How can a protein grip a surface that mixes greasy side chains with polar and charged ones? The site here, on the single-stranded DNA-binding protein of Adonisia turfae, sets strands bearing valine, isoleucine and threonine beside a helix bearing lysine, glutamate and arginine. A binder has to cover the nonpolar parts without leaving polar groups buried and unpaired.

The target sequence is: MMNQPNKRTHLIATNNTVILIGNLGDDPKTYVKNGNIFVRLSLATTDSYKDAETGAWMKRKPIWHTVFINSKSVQEYALRFKKGDRIKVTASMSYRRSTISAKGYAQTFTEAVITASRIEDASIPKAQNDAQDIA

The starting binder, a nanobody, is: QVQLQESGGGLVQAGGSLRLSCAASGRTGRIFSMGWFRQAPGTEREFVAAILRRNGETYYADSVKGRFTISIDKAKNTVYLQMNSLKPEDTAVYYCAATVPTSGSNGKRYWGQGTQVTVSS

Predicted starting complex, target first:
Amino acid sequence: MMNQPNKRTHLIATNNTVILIGNLGDDPKTYVKNGNIFVRLSLATTDSYKDAETGAWMKRKPIWHTVFINSKSVQEYALRFKKGDRIKVTASMSYRRSTISAKGYAQTFTEAVITASRIEDASIPKAQNDAQDIA
Amino acid sequence: QVQLQESGGGLVQAGGSLRLSCAASGRTGRIFSMGWFRQAPGTEREFVAAILRRNGETYYADSVKGRFTISIDKAKNTVYLQMNSLKPEDTAVYYCAATVPTSGSNGKRYWGQGTQVTVSS
């Protein structure tokens, strides 16, 4: 069997993908670090459920996500959106350890970091939505 | 490809003012941000100010906040740096920079040729 030419047969697939679809809580925020401008998003995801007794759709409390963007092309696209816009974020998870010192005591904690690789408009055009609903 | 042309440098006494201009040409529609850096002899090039082309948000180094103002004329693709209350420490070559998104994460940065600013005491 082939060894070097069949490099793909020896690869083990890995996945670190987070998909968030929700609404921006604010316009995209920008900041500068060492002369480079970066973008950060505040995104709310709100689950719904149907109340078994009343049949009414209910909303759970929103979950707020901070989304960082490092790629300039993704940053540029993200800046087109405004507070309230519905977007789809494709991202990866990472973790960083942080130390906070307060009055002679240091605490170490782990923070989850969501970094977007892709941003998409997730509003649903009325014509497309109607076609899907009829079927 | 983006080309940058600075102008407006010169000699000025401490406390004085100068206005730098930087005109961008070429594929300017792709510019994400424009800004200014400066370099004194024997030092590394340091950030001065930046502006986002899309919405006009501005950023400044601490050493120039309150004294320098960056602005942009999007129709002319020209960025300006108004420098007031100049100090001898502001003496440097000032470089215009433009950042264009690429498939990579950092984008590509284009530089102008630089313009000398000299502040005499």

Residues are numbered sequentially along each chain, not by an antibody scheme, and CDR1 to CDR3 are the nanobody's binding loops. Every structure is modeled, and every verdict on binding is a prediction from the modeled interface, not a measurement. Each round mutates the baseline, the best design so far.

## Round 1: Positions 59, 101 and 107

Q: What happens when the binder has tryptophan in place of Tyr59, lysine in place of Pro101 and isoleucine in place of Gly107?

A: It ranks lower, and no reliable pose emerges. In the baseline, Tyr59 in CDR2 hydrogen-bonds to target Thr30 and lies against Tyr31, Val32 and Ile37. In CDR3, Pro101 meets the target helix at Lys72, Ser73 and Glu76, while Gly107 grazes Lys72. All three replacements are bulkier, but none can be singled out.

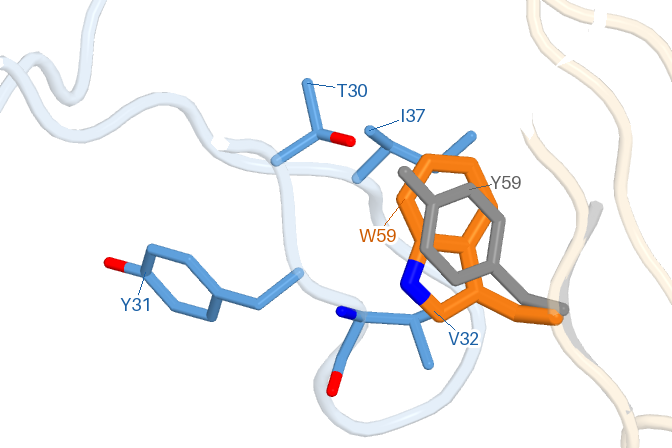
Tryptophan in place of Tyr59, overlaid on the earlier pose by target Thr30, Tyr31, Val32 and Ile37, with the old side chain gray, the new one orange and target residues blue. Dashes in these pictures mark polar contacts in a single prediction; only those that persist from model to model count as bonds in the text.

## Round 2: Position 59

Q: How does the binder fare with only glutamate in place of Tyr59?

A: The mutation is predicted to destabilize the complex, and the placement becomes uncertain. Glutamate can accept a hydrogen bond, but it probably cannot replace a ring lying against target Val32 and Ile37, where burying a charge would be costly.

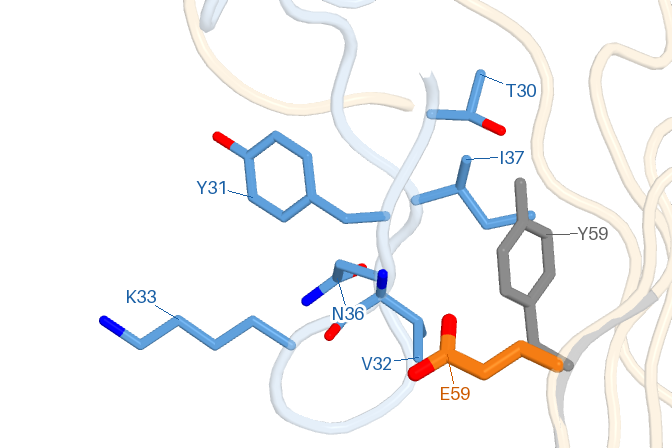
Glutamate in place of Tyr59, overlaid on the earlier pose near target Thr30, Val32 and Ile37.

## Round 3: Position 54

Q: What about tyrosine in place of Arg54, in CDR2?

A: This variant ranks lower and has no dependable pose. Arg54 forms a salt bridge with target Glu76 and rests against Leu79 and Arg80. Tyrosine gives up the charge and adds a rigid ring, which may fit poorly against the helix.

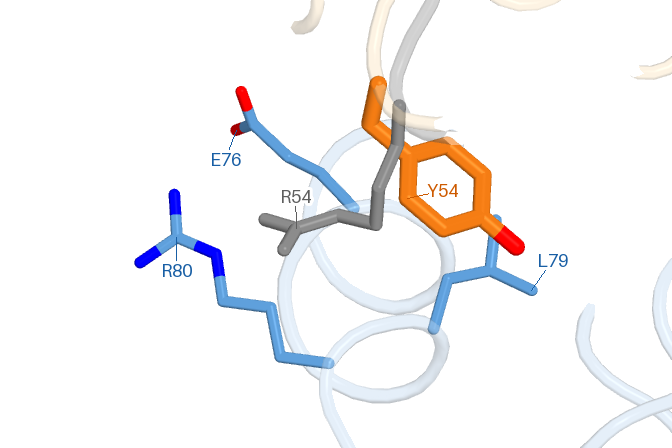
Tyrosine in place of Arg54, with target Glu76, Leu79 and Arg80.

## Round 4: Positions 52, 57 and 59

Q: How does CDR2 take tyrosine in place of Leu52, tyrosine in place of Glu57 and histidine in place of Tyr59?

A: Together they are predicted to destabilize the complex, which cannot be modeled with confidence. Leu52 touches target Thr30 and Ile37, and both Glu57 and Tyr59 hydrogen-bond to Thr30. The new tyrosines could crowd this corner, though the mutations' separate effects are unknown.

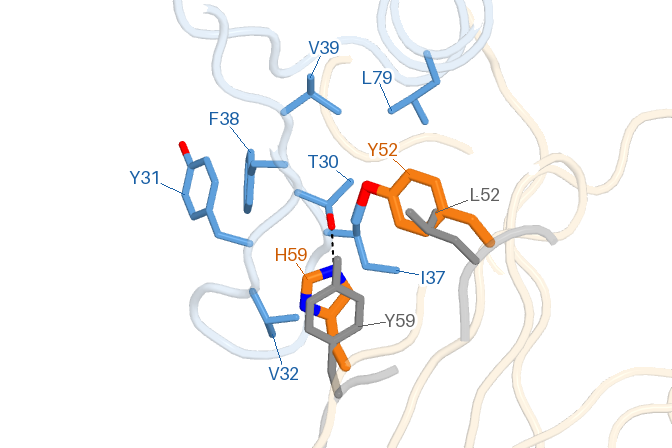
Histidine in place of Tyr59 and tyrosine in place of Leu52, near target Thr30, Val32, Ile37 and Leu79.

## Round 5: Position 106

Q: What does tryptophan in place of Asn106 do in CDR3?

A: The design ranks lower, with no trustworthy pose. Asn106 only brushes target Lys72, so lost contacts hardly explain this. The large ring may disturb the loop's shape.

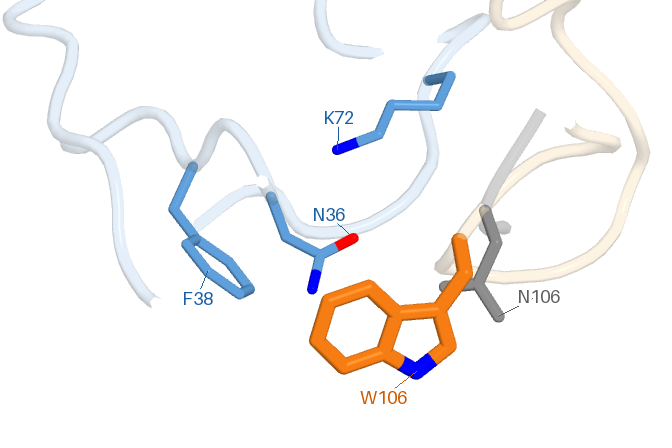
Tryptophan in place of Asn106, with target Asn36, Phe38 and Lys72.

## Round 6: Position 99

Q: What follows from serine in place of Thr99, also in CDR3?

A: The prediction is a less stable complex, of uncertain geometry. Thr99 sits against target Lys72. Serine keeps the hydroxyl but lacks the methyl group, which plausibly helps cover the hydrocarbon part of that lysine or steady the loop.

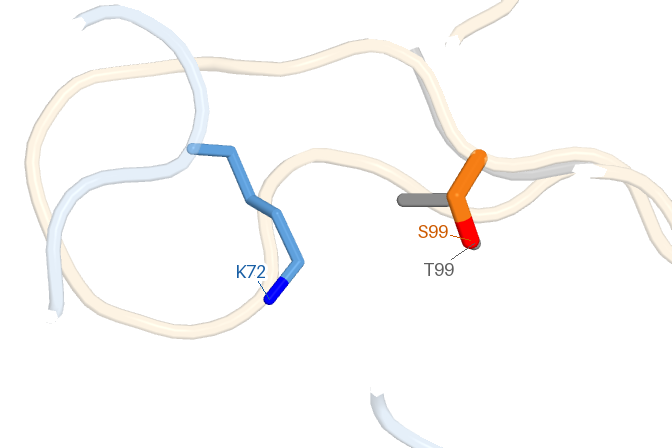
Serine in place of Thr99, overlaid on the earlier pose beside target Lys72.

## Round 7: Positions 54, 104 and 109

Q: Where does the binder rank with asparagine in place of Arg54, serine in place of Gly104 and lysine in place of Arg109?

A: It ranks lower, and its position is unresolved. Gly104 scarcely reaches target Ser71, but Arg54 pairs with Glu76, and Arg109 in CDR3 hydrogen-bonds to Asn36 and the backbone of Gly35. Lysine keeps the charge without arginine's broad, flat hydrogen-bonding group. Losing either arginine could matter.

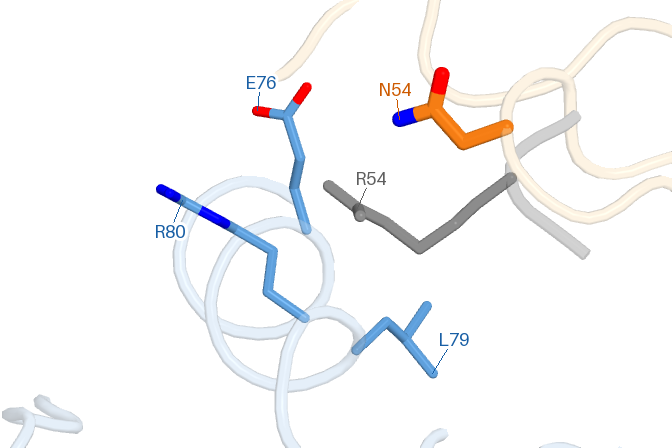
Asparagine in place of Arg54, with target Glu76, Leu79 and Arg80.

## Round 8: Position 101

Q: What is the effect of isoleucine in place of Pro101?

A: The design ranks far higher and becomes the baseline. Isoleucine meets the same target residues as proline: Lys72, Ser73 and Glu76. Its branched side chain may cover their hydrocarbon portions better, and removing proline may let CDR3 settle differently. Elsewhere, binder Phe37 now reaches target Gly35 and binder Ala50 reaches Ile37, while binder Leu52 leaves Thr30.

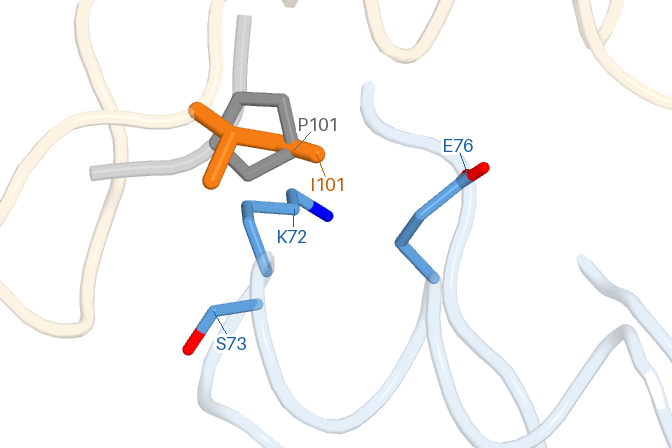
Isoleucine in place of Pro101, with target Lys72, Ser73 and Glu76.

## Round 9: Positions 104, 105 and 106

Q: With Ile101 carried forward, what comes of aspartate in place of Gly104, proline in place of Ser105 and aspartate in place of Asn106?

A: The set is predicted to stabilize the complex, and all three join the baseline. Pro105 loses serine's hydrogen bond to target Ser71 but still rests on that residue and keeps the backbone-to-backbone hydrogen bond with Lys72. Asp104 has no lasting contact, and Asp106 only skims Lys72. The contacts do not explain the gain; a stiffer loop or negative charge near the lysine might.

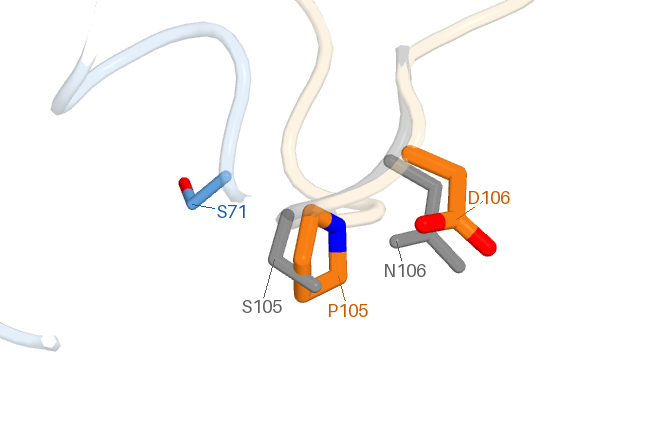
Proline in place of Ser105 and aspartate in place of Asn106, with target Ser71.

## Round 10: Positions 99, 101 and 109

Q: How does CDR3 respond to tyrosine in place of Thr99, tyrosine in place of Ile101 and glutamine in place of Arg109?

A: The variant ranks far lower. Both tyrosines keep their predecessors' neighbors on the target helix, and Tyr99 also reaches Asn36. Gln109 still hydrogen-bonds to Asn36 but loses the Gly35 backbone. That loss, the bulky rings or both could be responsible.

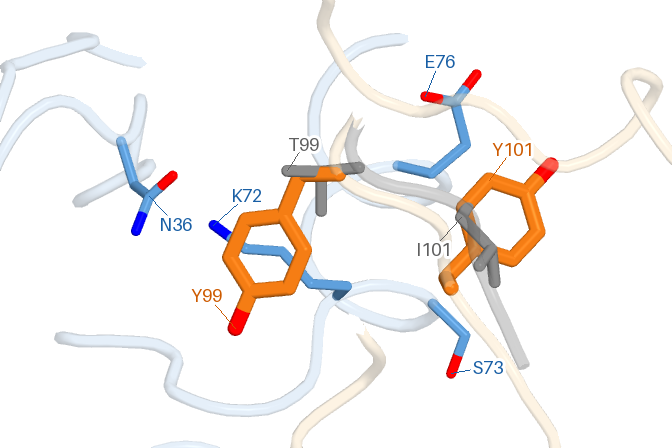
Tyrosines in place of Ile101 and Thr99, with target Asn36, Lys72, Ser73 and Glu76.

## Round 11: Positions 32 and 59

Q: What results from leucine in place of Phe32 and lysine in place of Tyr59?

A: The pair is predicted to destabilize the complex greatly, leaving no credible pose. Phe32 in CDR1 spans strand and helix, touching target Ile37, Lys72, Gln75, Glu76 and Leu79. Leucine offers less surface there, and lysine puts a charge where Tyr59 covers Val32 and Ile37. Either change could undermine the packing.

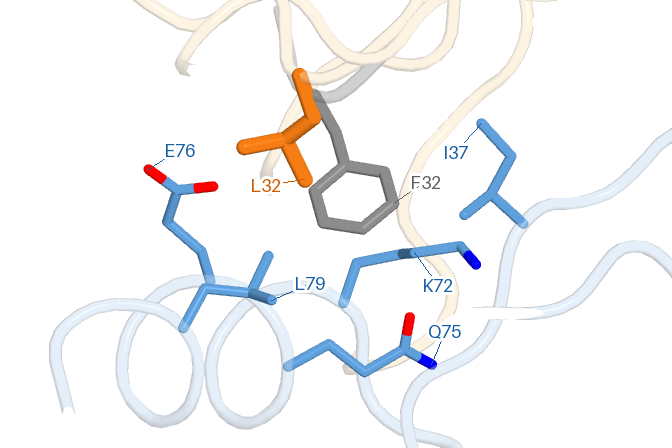
Leucine in place of Phe32, overlaid on the earlier pose among target Ile37, Lys72, Gln75, Glu76 and Leu79.

## Round 12: Positions 29, 57 and 58

Q: What happens with serine in place of Gly29, alanine in place of Glu57 and proline in place of Thr58?

A: The rank is about level, so the baseline stays. Binder positions 29 and 58 have no persistent target contact before or after. Alanine drops Glu57's hydrogen bond to target Thr30, suggesting that this bond is dispensable unless the other mutations compensate.

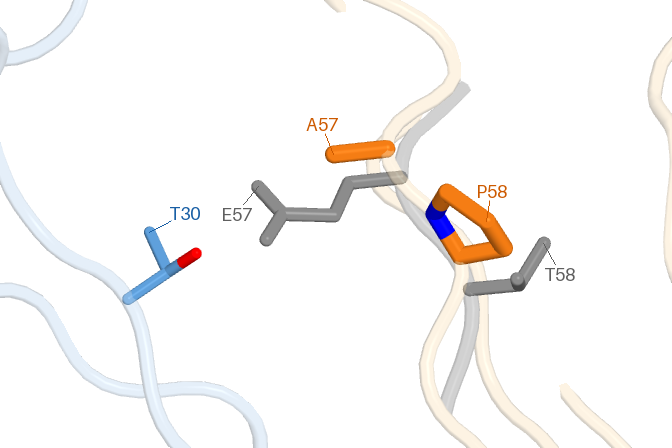
Alanine in place of Glu57 and proline in place of Thr58, with target Thr30.

## Round 13: Positions 54 and 59

Q: How do glycine in place of Arg54 and histidine in place of Tyr59 work out?

A: Predicted stability is essentially unchanged, and neither is kept. His59 preserves the hydrogen bond to target Thr30 and the packing on Tyr31 and Val32, though not Ile37. Binder Glu57 gains packing on Thr30, and Leu52 leaves target Leu79. Glycine forfeits the salt bridge to Glu76 but also removes a positive charge close to target Arg80. These effects may offset each other, and the bridge appears not to be essential here.

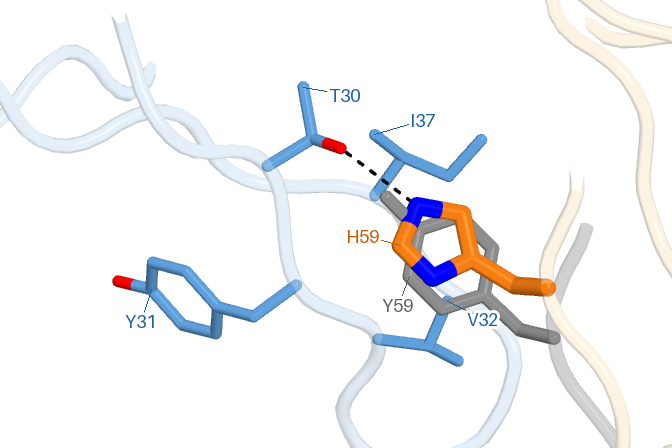
Histidine in place of Tyr59, with target Thr30, Tyr31, Val32 and Ile37.

## Round 14: Positions 57 and 99

Q: What about asparagine in place of Glu57 and isoleucine in place of Thr99?

A: The design ranks about the same and is set aside. Asn57 still hydrogen-bonds to target Thr30, and binder Tyr59 adds a bond to that residue's backbone. Ile99 lies against Lys72 as threonine does. Given round 6, a branched shape seems more useful at 99 than a hydroxyl.

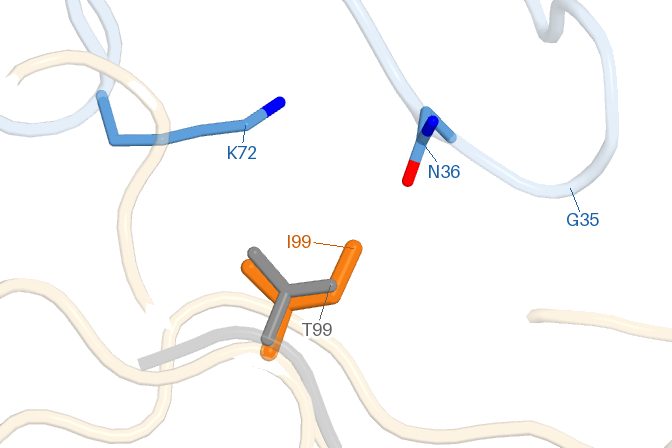
Isoleucine in place of Thr99, with target Gly35, Asn36 and Lys72.

## Round 15: Positions 52 and 59

Q: Where do serine in place of Leu52 and histidine in place of Tyr59 leave the binder?

A: It ranks higher, and both mutations enter the baseline. Ser52 only grazes target Thr30, Ile37 and Leu79, whereas leucine presses on the latter two. His59 retains tyrosine's contacts, including Ile37. Binder Ser33 now meets Ile37, and Glu57 gains packing on Lys29 and a hydrogen bond to the Thr30 backbone. Smaller side chains may let CDR2 sit closer to the strand, but neither mutation is tested alone.

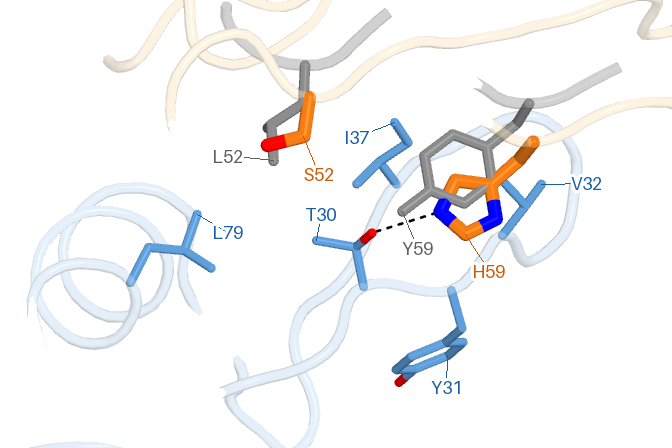
Histidine in place of Tyr59 and serine in place of Leu52, with target Thr30, Tyr31, Val32, Ile37 and Leu79.

## Round 16: Position 109

Q: What does methionine in place of Arg109 do?

A: It is predicted to destabilize the complex sharply and is not kept. The binder adopts a different pose, with Met109 against the target's Ile100 and Ser101. Methionine's side chain cannot donate arginine's hydrogen bonds to Gly35 and Asn36, which likely help fix the binder's orientation.

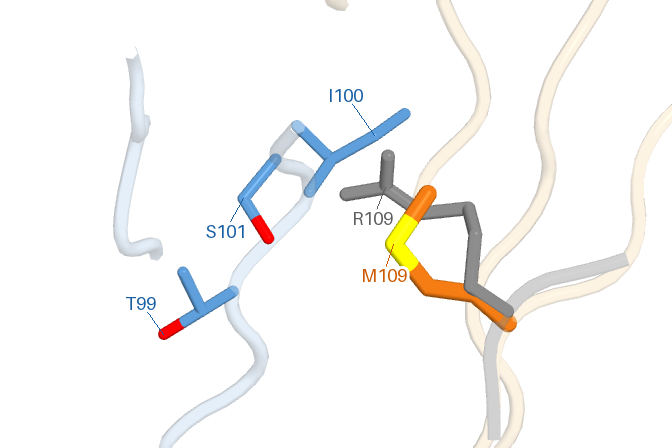
Methionine in place of Arg109, with the old binder overlaid on the new pose near target Thr99, Ile100 and Ser101.

## What the target wants

The best design comes from round 15. It carries Ser52, His59, Ile101, Asp104, Pro105 and Asp106, ranks far higher than the start, and has a confidently predicted interface.

Its sequence is: QVQLQESGGGLVQAGGSLRLSCAASGRTGRIFSMGWFRQAPGTEREFVAAISRRNGETHYADSVKGRFTISIDKAKNTVYLQMNSLKPEDTAVYYCAATVITSDPDGKRYWGQGTQVTVSS

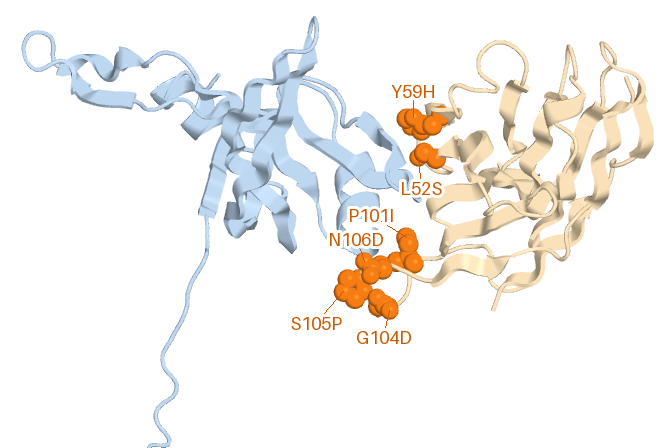
The final complex, with the target pale blue, the binder pale orange and side chains that differ from the start as orange spheres.

Along the target helix, the predictions favor isoleucine at binder position 101, the clearest single gain, and a branched threonine or isoleucine at 99 against Lys72. They support keeping Phe32 between helix and strand, although it is never mutated alone. Pro105, which keeps the backbone bond to Lys72, is favored as a set with Asp104 and Asp106.

Against the target's Thr30, Val32 and Ile37, they favor a hydrogen-bonding ring at binder position 59, either tyrosine or histidine, with histidine doing best alongside a small serine at 52. Framework residues Phe37 and Phe47 add packing at target Gly35. Binder position 109 calls for arginine to engage Gly35 and Asn36, since every variant lacking it ranks lower. Glu57 and Arg54 seem more negotiable.

The predictions argue against glutamate at binder position 59, tyrosine at 54, serine at 99, tryptophan at 106 and methionine at 109, each unfavorable on its own. Added aromatic bulk also deserves caution, as every variant with a new tyrosine or tryptophan ranks below its baseline.